The DUF3726 domain-containing protein from Rhodobacterales poses a mixed chemical problem. Its site sets a strand, with backbone groups available for hydrogen bonding, beside a helix, and both carry nonpolar side chains among charged ones. A binder has to cover this surface while compensating for the water it displaces from polar groups.

Target: MSLRVILSLNEVDATAKKAARGAGYPWGLAEEAARATRWLCAQGQDGCGALAGLLCITDSQVDAFAPARSGTGWVGDGPVCPIQMGAALADFASDLKAGPVHVPPVRAPRLLLPFLAVIAEIMETSVEANWNSGTVTVAQGAEMMGDLPDPCRLTLSLTAAAIPSRAVLRVVPKPEDWAMLTTFAHRTYAPATAASRLKGAGAGLSDND

Starting minibinder, 77 residues: MKKLTVEEIFDLLEENGIIDVMVRENIDSNDYEVEILEYDGDDVIRPRVTLSDDDFDNENDDEIIEKIIKKYRKLKK

Backbone model:
């Protein structure tokens, strides 16, 4: 079943949270993933596709994509998760007062942009992210020049540019991306692990009751 | 008979204050599914109603909304 799907931003947020939970994100990071996905959708970007792609990578191995603090910098064992990296960068937003912040390679880096918007709000200014072939400036909205590769190594700095937000209220994802997110979300209704099936016999998946 | 598009169903729901929805069409049946987001404490529930071609026969917009609400209430029983 794969046809046109239209949803509100609140449907996106609720499903994205459950989908991230279904892929193994702890509750707080699942909320961050939902907010990030919702933000991208509200800006007219493909938030659902971005999250679906990320979860296929991080499924059941979220900790393997965690960034680590190393001195005053950030490192990862390979490319890192944008949700975990974004949350960490927001927690340390004031680092940008001392100069540029170098981000390790990030998978699905478009999902980092909502966290740059959070940082911009905290710092009461805008955030510029640069990579080899492009730049993005993020404030209430985002303005990008060039393509954003995946994974991507970004350098963040503060800037004074004003970028207005958009208010897209109707989300039309690709049906396959929404189906993927729904599949992840259904794991939260009934445990889908082999151990859970052996112990719980008869637990099934359902769309909703 | 007038069959609404998914966009028209979404618009009709929104005009009647039913905002937190998903509307989609089933490929094989041409049925529509309207899922309404509800909260039960911290939990999210998503009751879903199906609209077939027959639900649009000789119905105006008010009658279609009334059918959706009626099907929705039946699910809550």
């Amino acid at each position: 079943m794969s046809l046109r799907v239209i949803l509100s931003l609140n449907e996106v947020d609720a499903t994205a949270k459950k989908a991230a939970r279904g892929a193994g994100y702890p509750w707080g990071l699942a909320e961050e993933a939902a907010r990030a996905t919702r933000w991208l959708c509200a800006q007219g970007q493909d938030g659902c596709g971005a999250l679906a792609g990320l979860l296929c990578i991080t499924d059941s191995q979220v900790d393997a994509f965690a960034p680590a603090r190393s001195g005053t910098g950030w490192v990862g064992d390979g490319p890192v998760c944008p949700i975990q990296m974004g949350a960490a960068l927001a927690d340390f937003a004031s680092d940008l007062k001392a100069g540029p912040v170098h981000v390790p390679p990030v998978r699905a880096p478009r999902l980092l942009l909502p966290f740059l918007a959070v940082i911009a709000e905290i710092m009461e200014t805008s955030v510029e992210a640069n990579w080899n072939s492009g730049t993005v400036t993020v404030a209430q909205g985002a303005e990008m020049m060039g393509d954003l590769p995946d994974p991507c190594r970004l350098t963040l700095s503060l800037t004074a540019a004003a970028i207005p937000s958009r208010a897209v209220l109707r989300v039309v994802p690709k049906p396959e991306d929404w189906a993927m997110l729904t599949t992840f979300a259904h794991r939260t209704y009934a445990p889908a692990t082999a151990a859970s099936r052996l112990k719980g016999a008869g637990a099934g998946l359902s769309d909703n009751d | 008979m007038k069959k609404l598009t998914v966009e028209e169903i979404f618009d009709l729901l929104e005009e009647n204050g039913i905002i937190d929805v998903m509307v989609r069409e089933n490929i094989d049946s041409n049925d529509y599914e309207v899922e309404i987001l509800e909260y039960d404490g911290d939990d999210v529930i998503r009751p879903r109603v199906t609209l077939s071609d027959d639900d649009f026969d000789n119905e105006n917009d008010d009658e279609i909304i009334e059918k959706i609400i009626k099907k929705y209430r039946k699910l809550k029983k």

The structures and binding effects described here, however plausible, are computed rather than measured. At the start, the binder's first strand pairs with target Ile6 and Ser8, its first helix lies against target Arg4, Ile6 and Arg170, and its loops reach the target helix. Each round makes a substitution in the running best.

## Round 1: L37F

Binder Leu37, in a loop, rests against target Asn10, Glu11 and Ala14. Following L37F, the binder is predicted to bind more weakly. No reliable pose emerges, so it is only an inference that the ring is too bulky here.

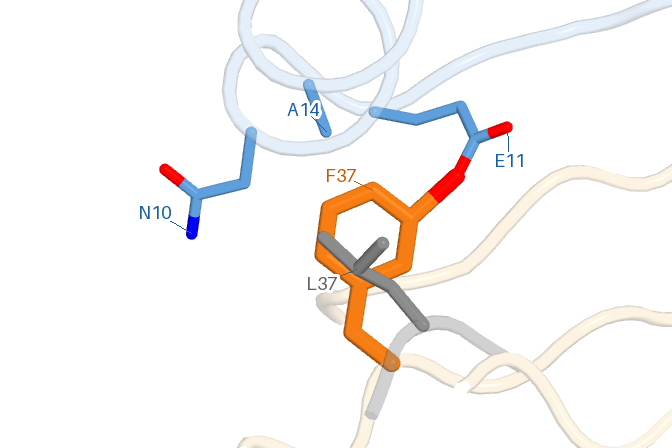
L37F, with the old side chain gray, the new one orange, and target Asn10, Glu11 and Ala14 blue. Each close-up shows one of several predicted models, with close polar atoms joined by dashes; a bond that most other predictions lack is treated as absent in the text.

## Round 2: E25D

Binder Glu25, on the first strand, only grazes target Leu3 and Arg4. The E25D variant, modelled with the target, seems no different as a binder. Asp25 makes a backbone hydrogen bond with target Arg4, without evident benefit, and is not kept.

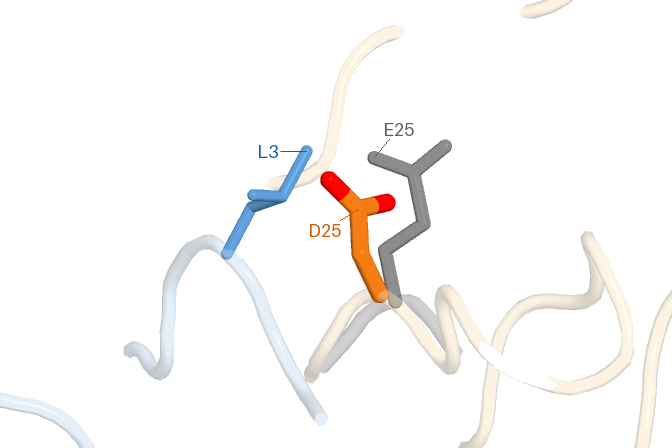
E25D beside target Leu3.

## Round 3: R46N

Binder loop residue Arg46 forms a salt bridge with target Glu11 and hydrogen bonds to Thr15 and Tyr189, but sits near the target's positive Lys18. Computed against the running best, R46N is about flat for binding. Asn46 hydrogen bonds to target Lys18; relief from repulsion may offset the lost contacts. Arg46 stays.

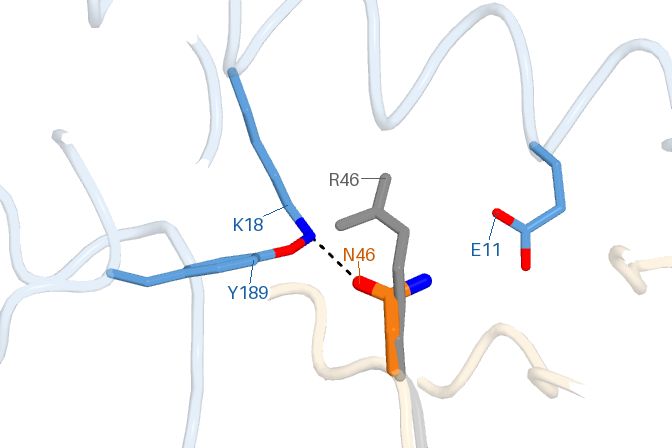
R46N with target Glu11, Lys18 and Tyr189, the old binder laid onto the new pose.

## Round 4: I27V

Binder Ile27, in a loop, leans on target Leu3. Introducing I27V leaves predicted affinity about the same. The pose shifts, yet Val27 still meets that leucine, suggesting that the extra carbon matters little. Ile27 is retained.

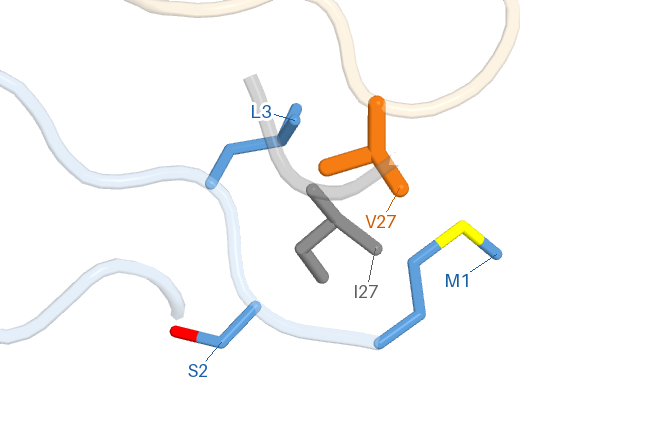
I27V near target Met1, Ser2 and Leu3.

## Round 5: F10W

Binder Phe10, on the first helix, covers target Ile6, Leu7 and Arg170. Against the running best, the F10W variant's predicted binding is judged roughly equivalent. Trp10 keeps these contacts and adds target Ser8, so either ring apparently suffices. Phe10 stays.

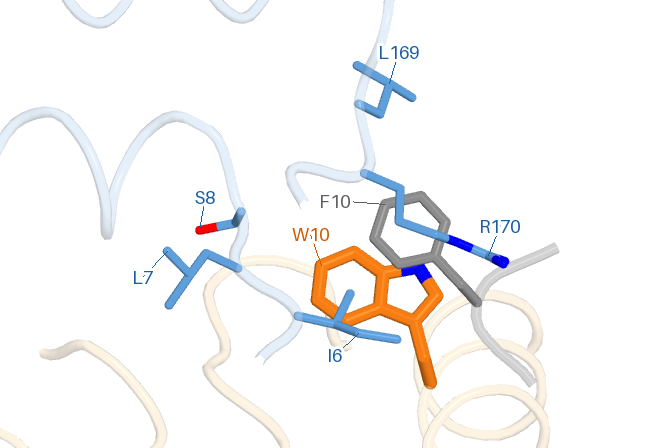
F10W among target Ile6, Leu7, Ser8 and Arg170.

## Round 6: M22F

Binder Met22, on the first strand, nestles against target Val5, Leu7 and Trp178. Following M22F, the binder is expected to bind more weakly. The variant cannot be placed with confidence. Perhaps flexible methionine follows this nonpolar surface in a way that a rigid ring cannot.

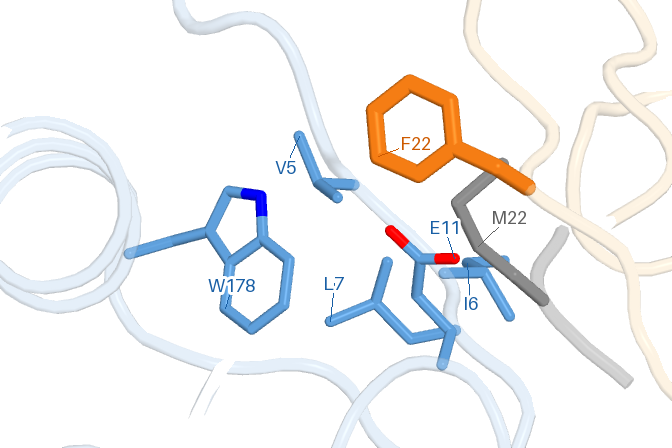
M22F with target Val5, Leu7, Glu11 and Trp178.

## Round 7: R46M

Binder Arg46 still pairs with target Glu11 and hydrogen bonds to Thr15 and Tyr189, close to the like charge of Lys18. Modelled in complex, the R46M variant appears a far stronger binder. The pose shifts, and Met46 packs against target Ala14 and Lys18. Asparagine also removes the charge but brings no gain, so the new nonpolar contact, perhaps with the altered pose, is the likelier cause. R46M is carried forward.

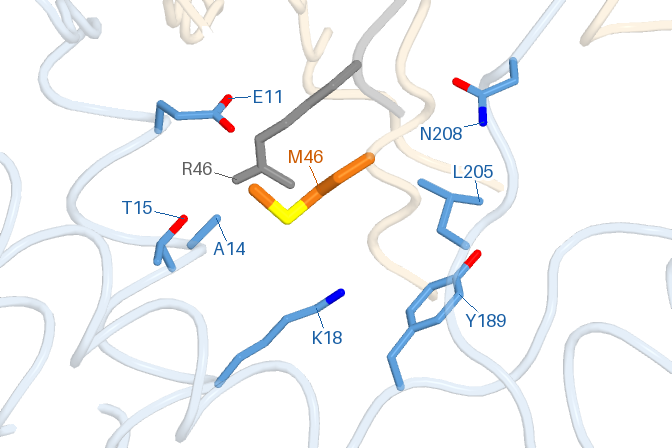
R46M with target Glu11, Ala14, Thr15, Lys18 and Tyr189.

## Round 8: E35D

Binder Glu35, on the second strand, lies near another acid, target Glu11. Computed against the new running best, E35D is negative for binding. Asp35 scarcely reaches that glutamate, and binder Val6, Phe10 and Met46 lose contact with target Arg4, Ser8 and Lys18, respectively. Shortening this side chain may unsettle the wider interface.

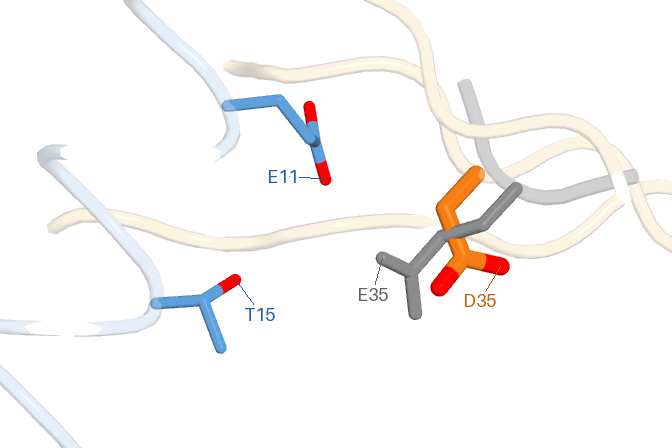
E35D near target Glu11 and Thr15.

## Round 9: E7D

In the running best, binder Glu7 on the first helix only brushes target Ile6. Introducing E7D lowers predicted affinity. Asp7 gains a salt bridge with target Arg4 and packing against Ile6, but binder Val6 loses target Arg4 and binder Phe10 loses target Ser8. Those losses may outweigh the new ion pair.

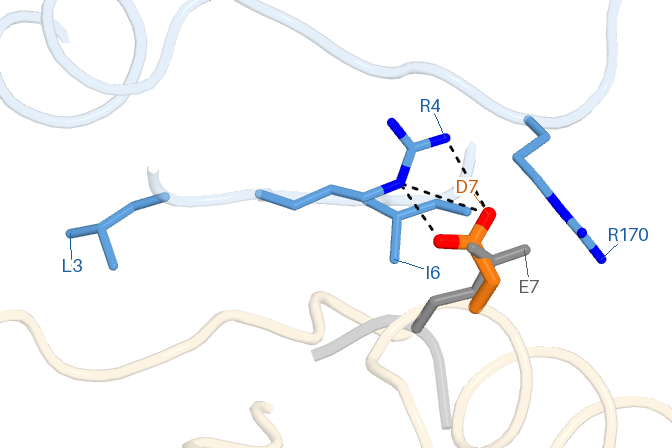
E7D with target Leu3, Arg4, Ile6 and Arg170.

## Round 10: R24V

Binder Arg24, on the first strand, lies against target Val5. Compared with the running best, the R24V variant's computed binding is judged better. Val24 touches both Leu3 and Val5 of the target. Valine is nonpolar and, being beta-branched, favors strands, which probably suits this pairing. R24V joins R46M in the running best.

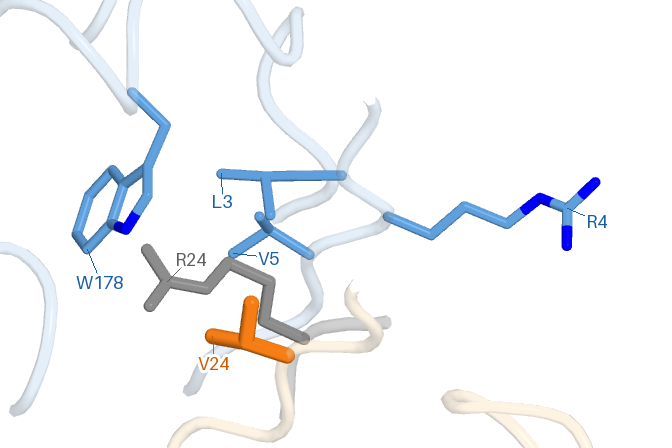
R24V with target Leu3, Arg4, Val5 and Trp178.

## Round 11: E35Y

Binder Glu35 now packs against target Glu11 despite their shared charge. Following E35Y, the binder is predicted to bind far more weakly. There is no trustworthy pose to inspect, but the ring may need more room than this position offers.

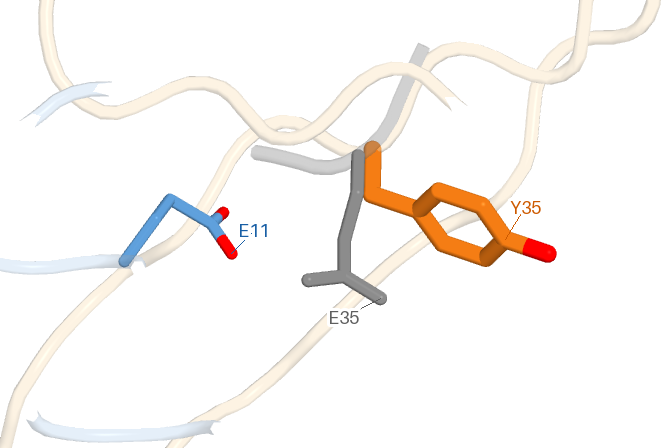
E35Y beside target Glu11, the variant laid onto the earlier design's pose.

## Round 12: V21L

Binder Val21, on the first strand, pairs backbone to backbone with target Ser8. The modelled V21L variant seems a weaker binder. Leu21 keeps that hydrogen bond and adds another to the same serine, so the contacts do not explain the decline. Leucine's lower preference for strands may contribute.

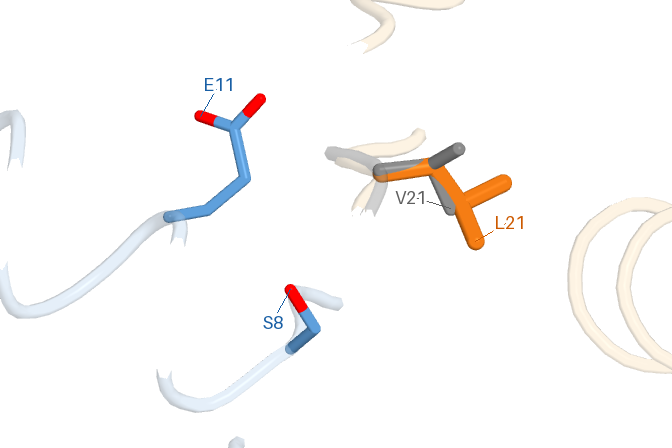
V21L near target Ser8 and Glu11.

## Round 13: E7D

Binder Glu7 still only skims target Ile6, now in a design carrying Val24. Computed against this running best, E7D is strongly negative for binding. The binder shifts, and Asp7 forms a salt bridge with target Arg170. In both backgrounds a new ion pair accompanies a loss, possibly because aspartate suits a helix less well than glutamate does.

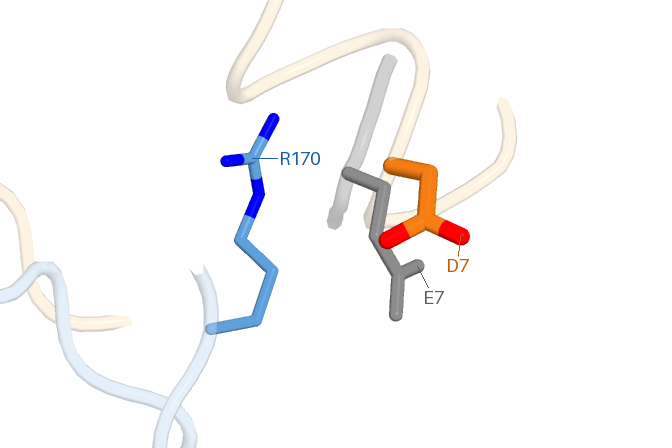
E7D with target Arg170, the old binder laid onto the new pose.

## Round 14: V23H

Binder Val23, on the first strand, meets target Ile6 through both backbone hydrogen bonding and packing. Introducing V23H sharply lowers predicted affinity. No dependable complex results. A larger, polar ring plausibly disrupts the packing and the strand pairing with it.

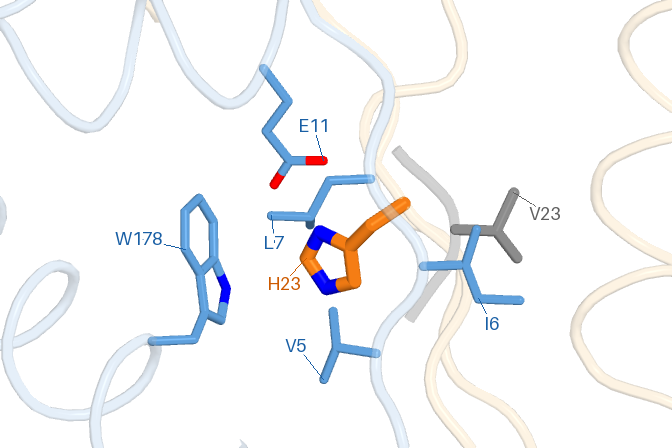
V23H with target Val5, Ile6, Leu7 and Trp178.

## Round 15: K71R

Binder Lys71, on the second helix, makes no lasting contact with the target. Against the running best, the K71R variant's predicted binding is judged about equivalent. Arg71 finds no steady partner either, as expected of a conservative change outside the interface. It is not kept.

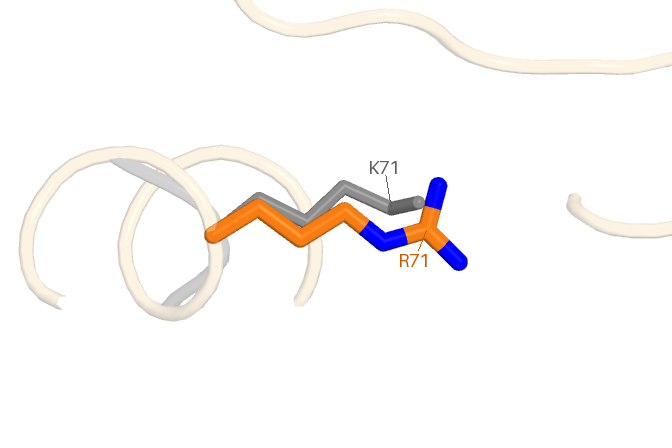
K71R, the old binder laid onto the new pose, with no target residue near enough to draw.

## Round 16: E35R

Binder Glu35 remains against the like-charged target Glu11. Following E35R, the binder is predicted to bind far more weakly. Arg35 forms a salt bridge with target Glu11 and a hydrogen bond to Thr15, while target Ala14 loses binder Met46 and gains binder Leu37. Together with aspartate and tyrosine, this suggests that fit at position 35 matters more than complementary charge.

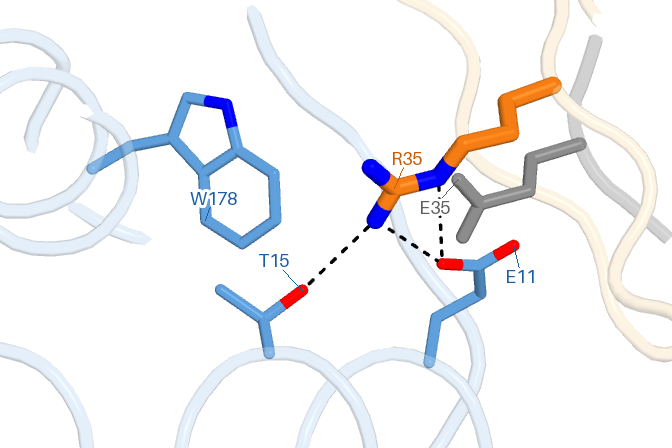
E35R with target Glu11, Thr15 and Trp178.

## Round 17: V6A

Binder Val6, on the first helix, sits against target Arg4 and Ile6. Modelled in complex, the V6A variant appears a weaker binder. Ala6 touches the same residues, and binder Glu7 gains a salt bridge with target Arg4. The smaller side chain probably buries less nonpolar surface. Val6 stays.

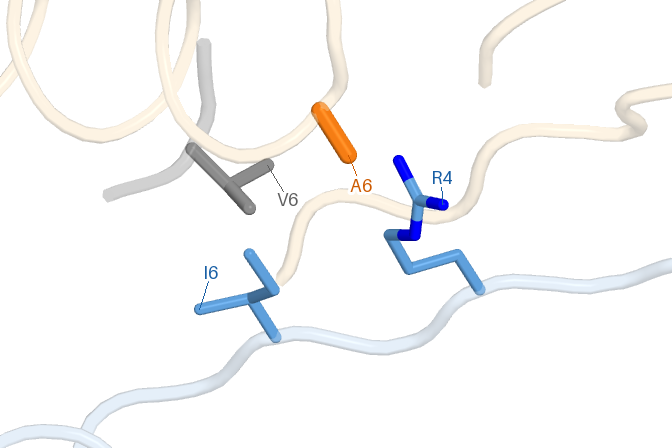
V6A beside target Arg4 and Ile6.

## What this target wants

The best design overall carries R46M and R24V, and is predicted to bind far better than the start, with a confidently modelled interface.

Final design: MKKLTVEEIFDLLEENGIIDVMVVENIDSNDYEVEILEYDGDDVIMPRVTLSDDDFDNENDDEIIEKIIKKYRKLKK

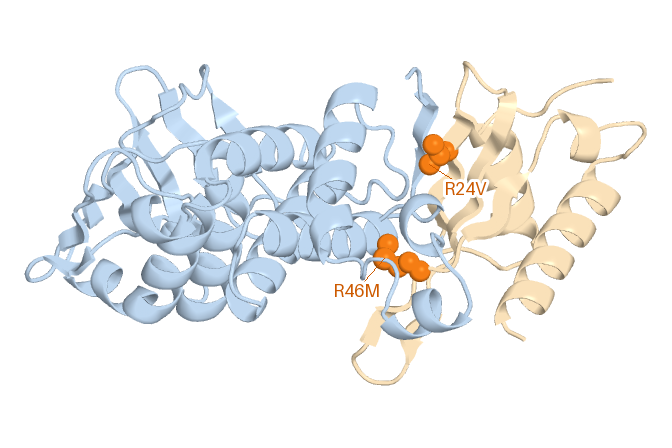
The final complex, with the target pale blue, the binder pale orange, and the substituted Val24 and Met46 side chains as orange spheres.

The predictions favor a binder that pairs with the target strand, with backbone hydrogen bonds from binder Val21, Val23, Glu25 and Ile27 to target Ser8, Ile6, Arg4 and Ser2, respectively. Among the residues tried, valine is preferred at binder positions 21, 23 and 24, and flexible methionine at 22, against target Val5, Leu7 and Trp178.

At the target helix, they favor binder Met46, an uncharged chain lying across target Ala14 and Lys18, alongside binder Leu37 and Glu35. On the binder's first helix, they favor valine at 6 and glutamate at 7, and accept either phenylalanine or tryptophan at 10 over target Ile6 and Leu7. Binder Asp11 and Glu14 form salt bridges with target Arg170, though their contribution is untested.

The predictions argue against rings at binder positions 22, 23, 35 and 37, and against shorter side chains at 6, 7 and 35. They also caution against counting on an added salt bridge: several variants gain one and still fare worse, whereas both improvements replace an arginine with a nonpolar side chain that packs against the target.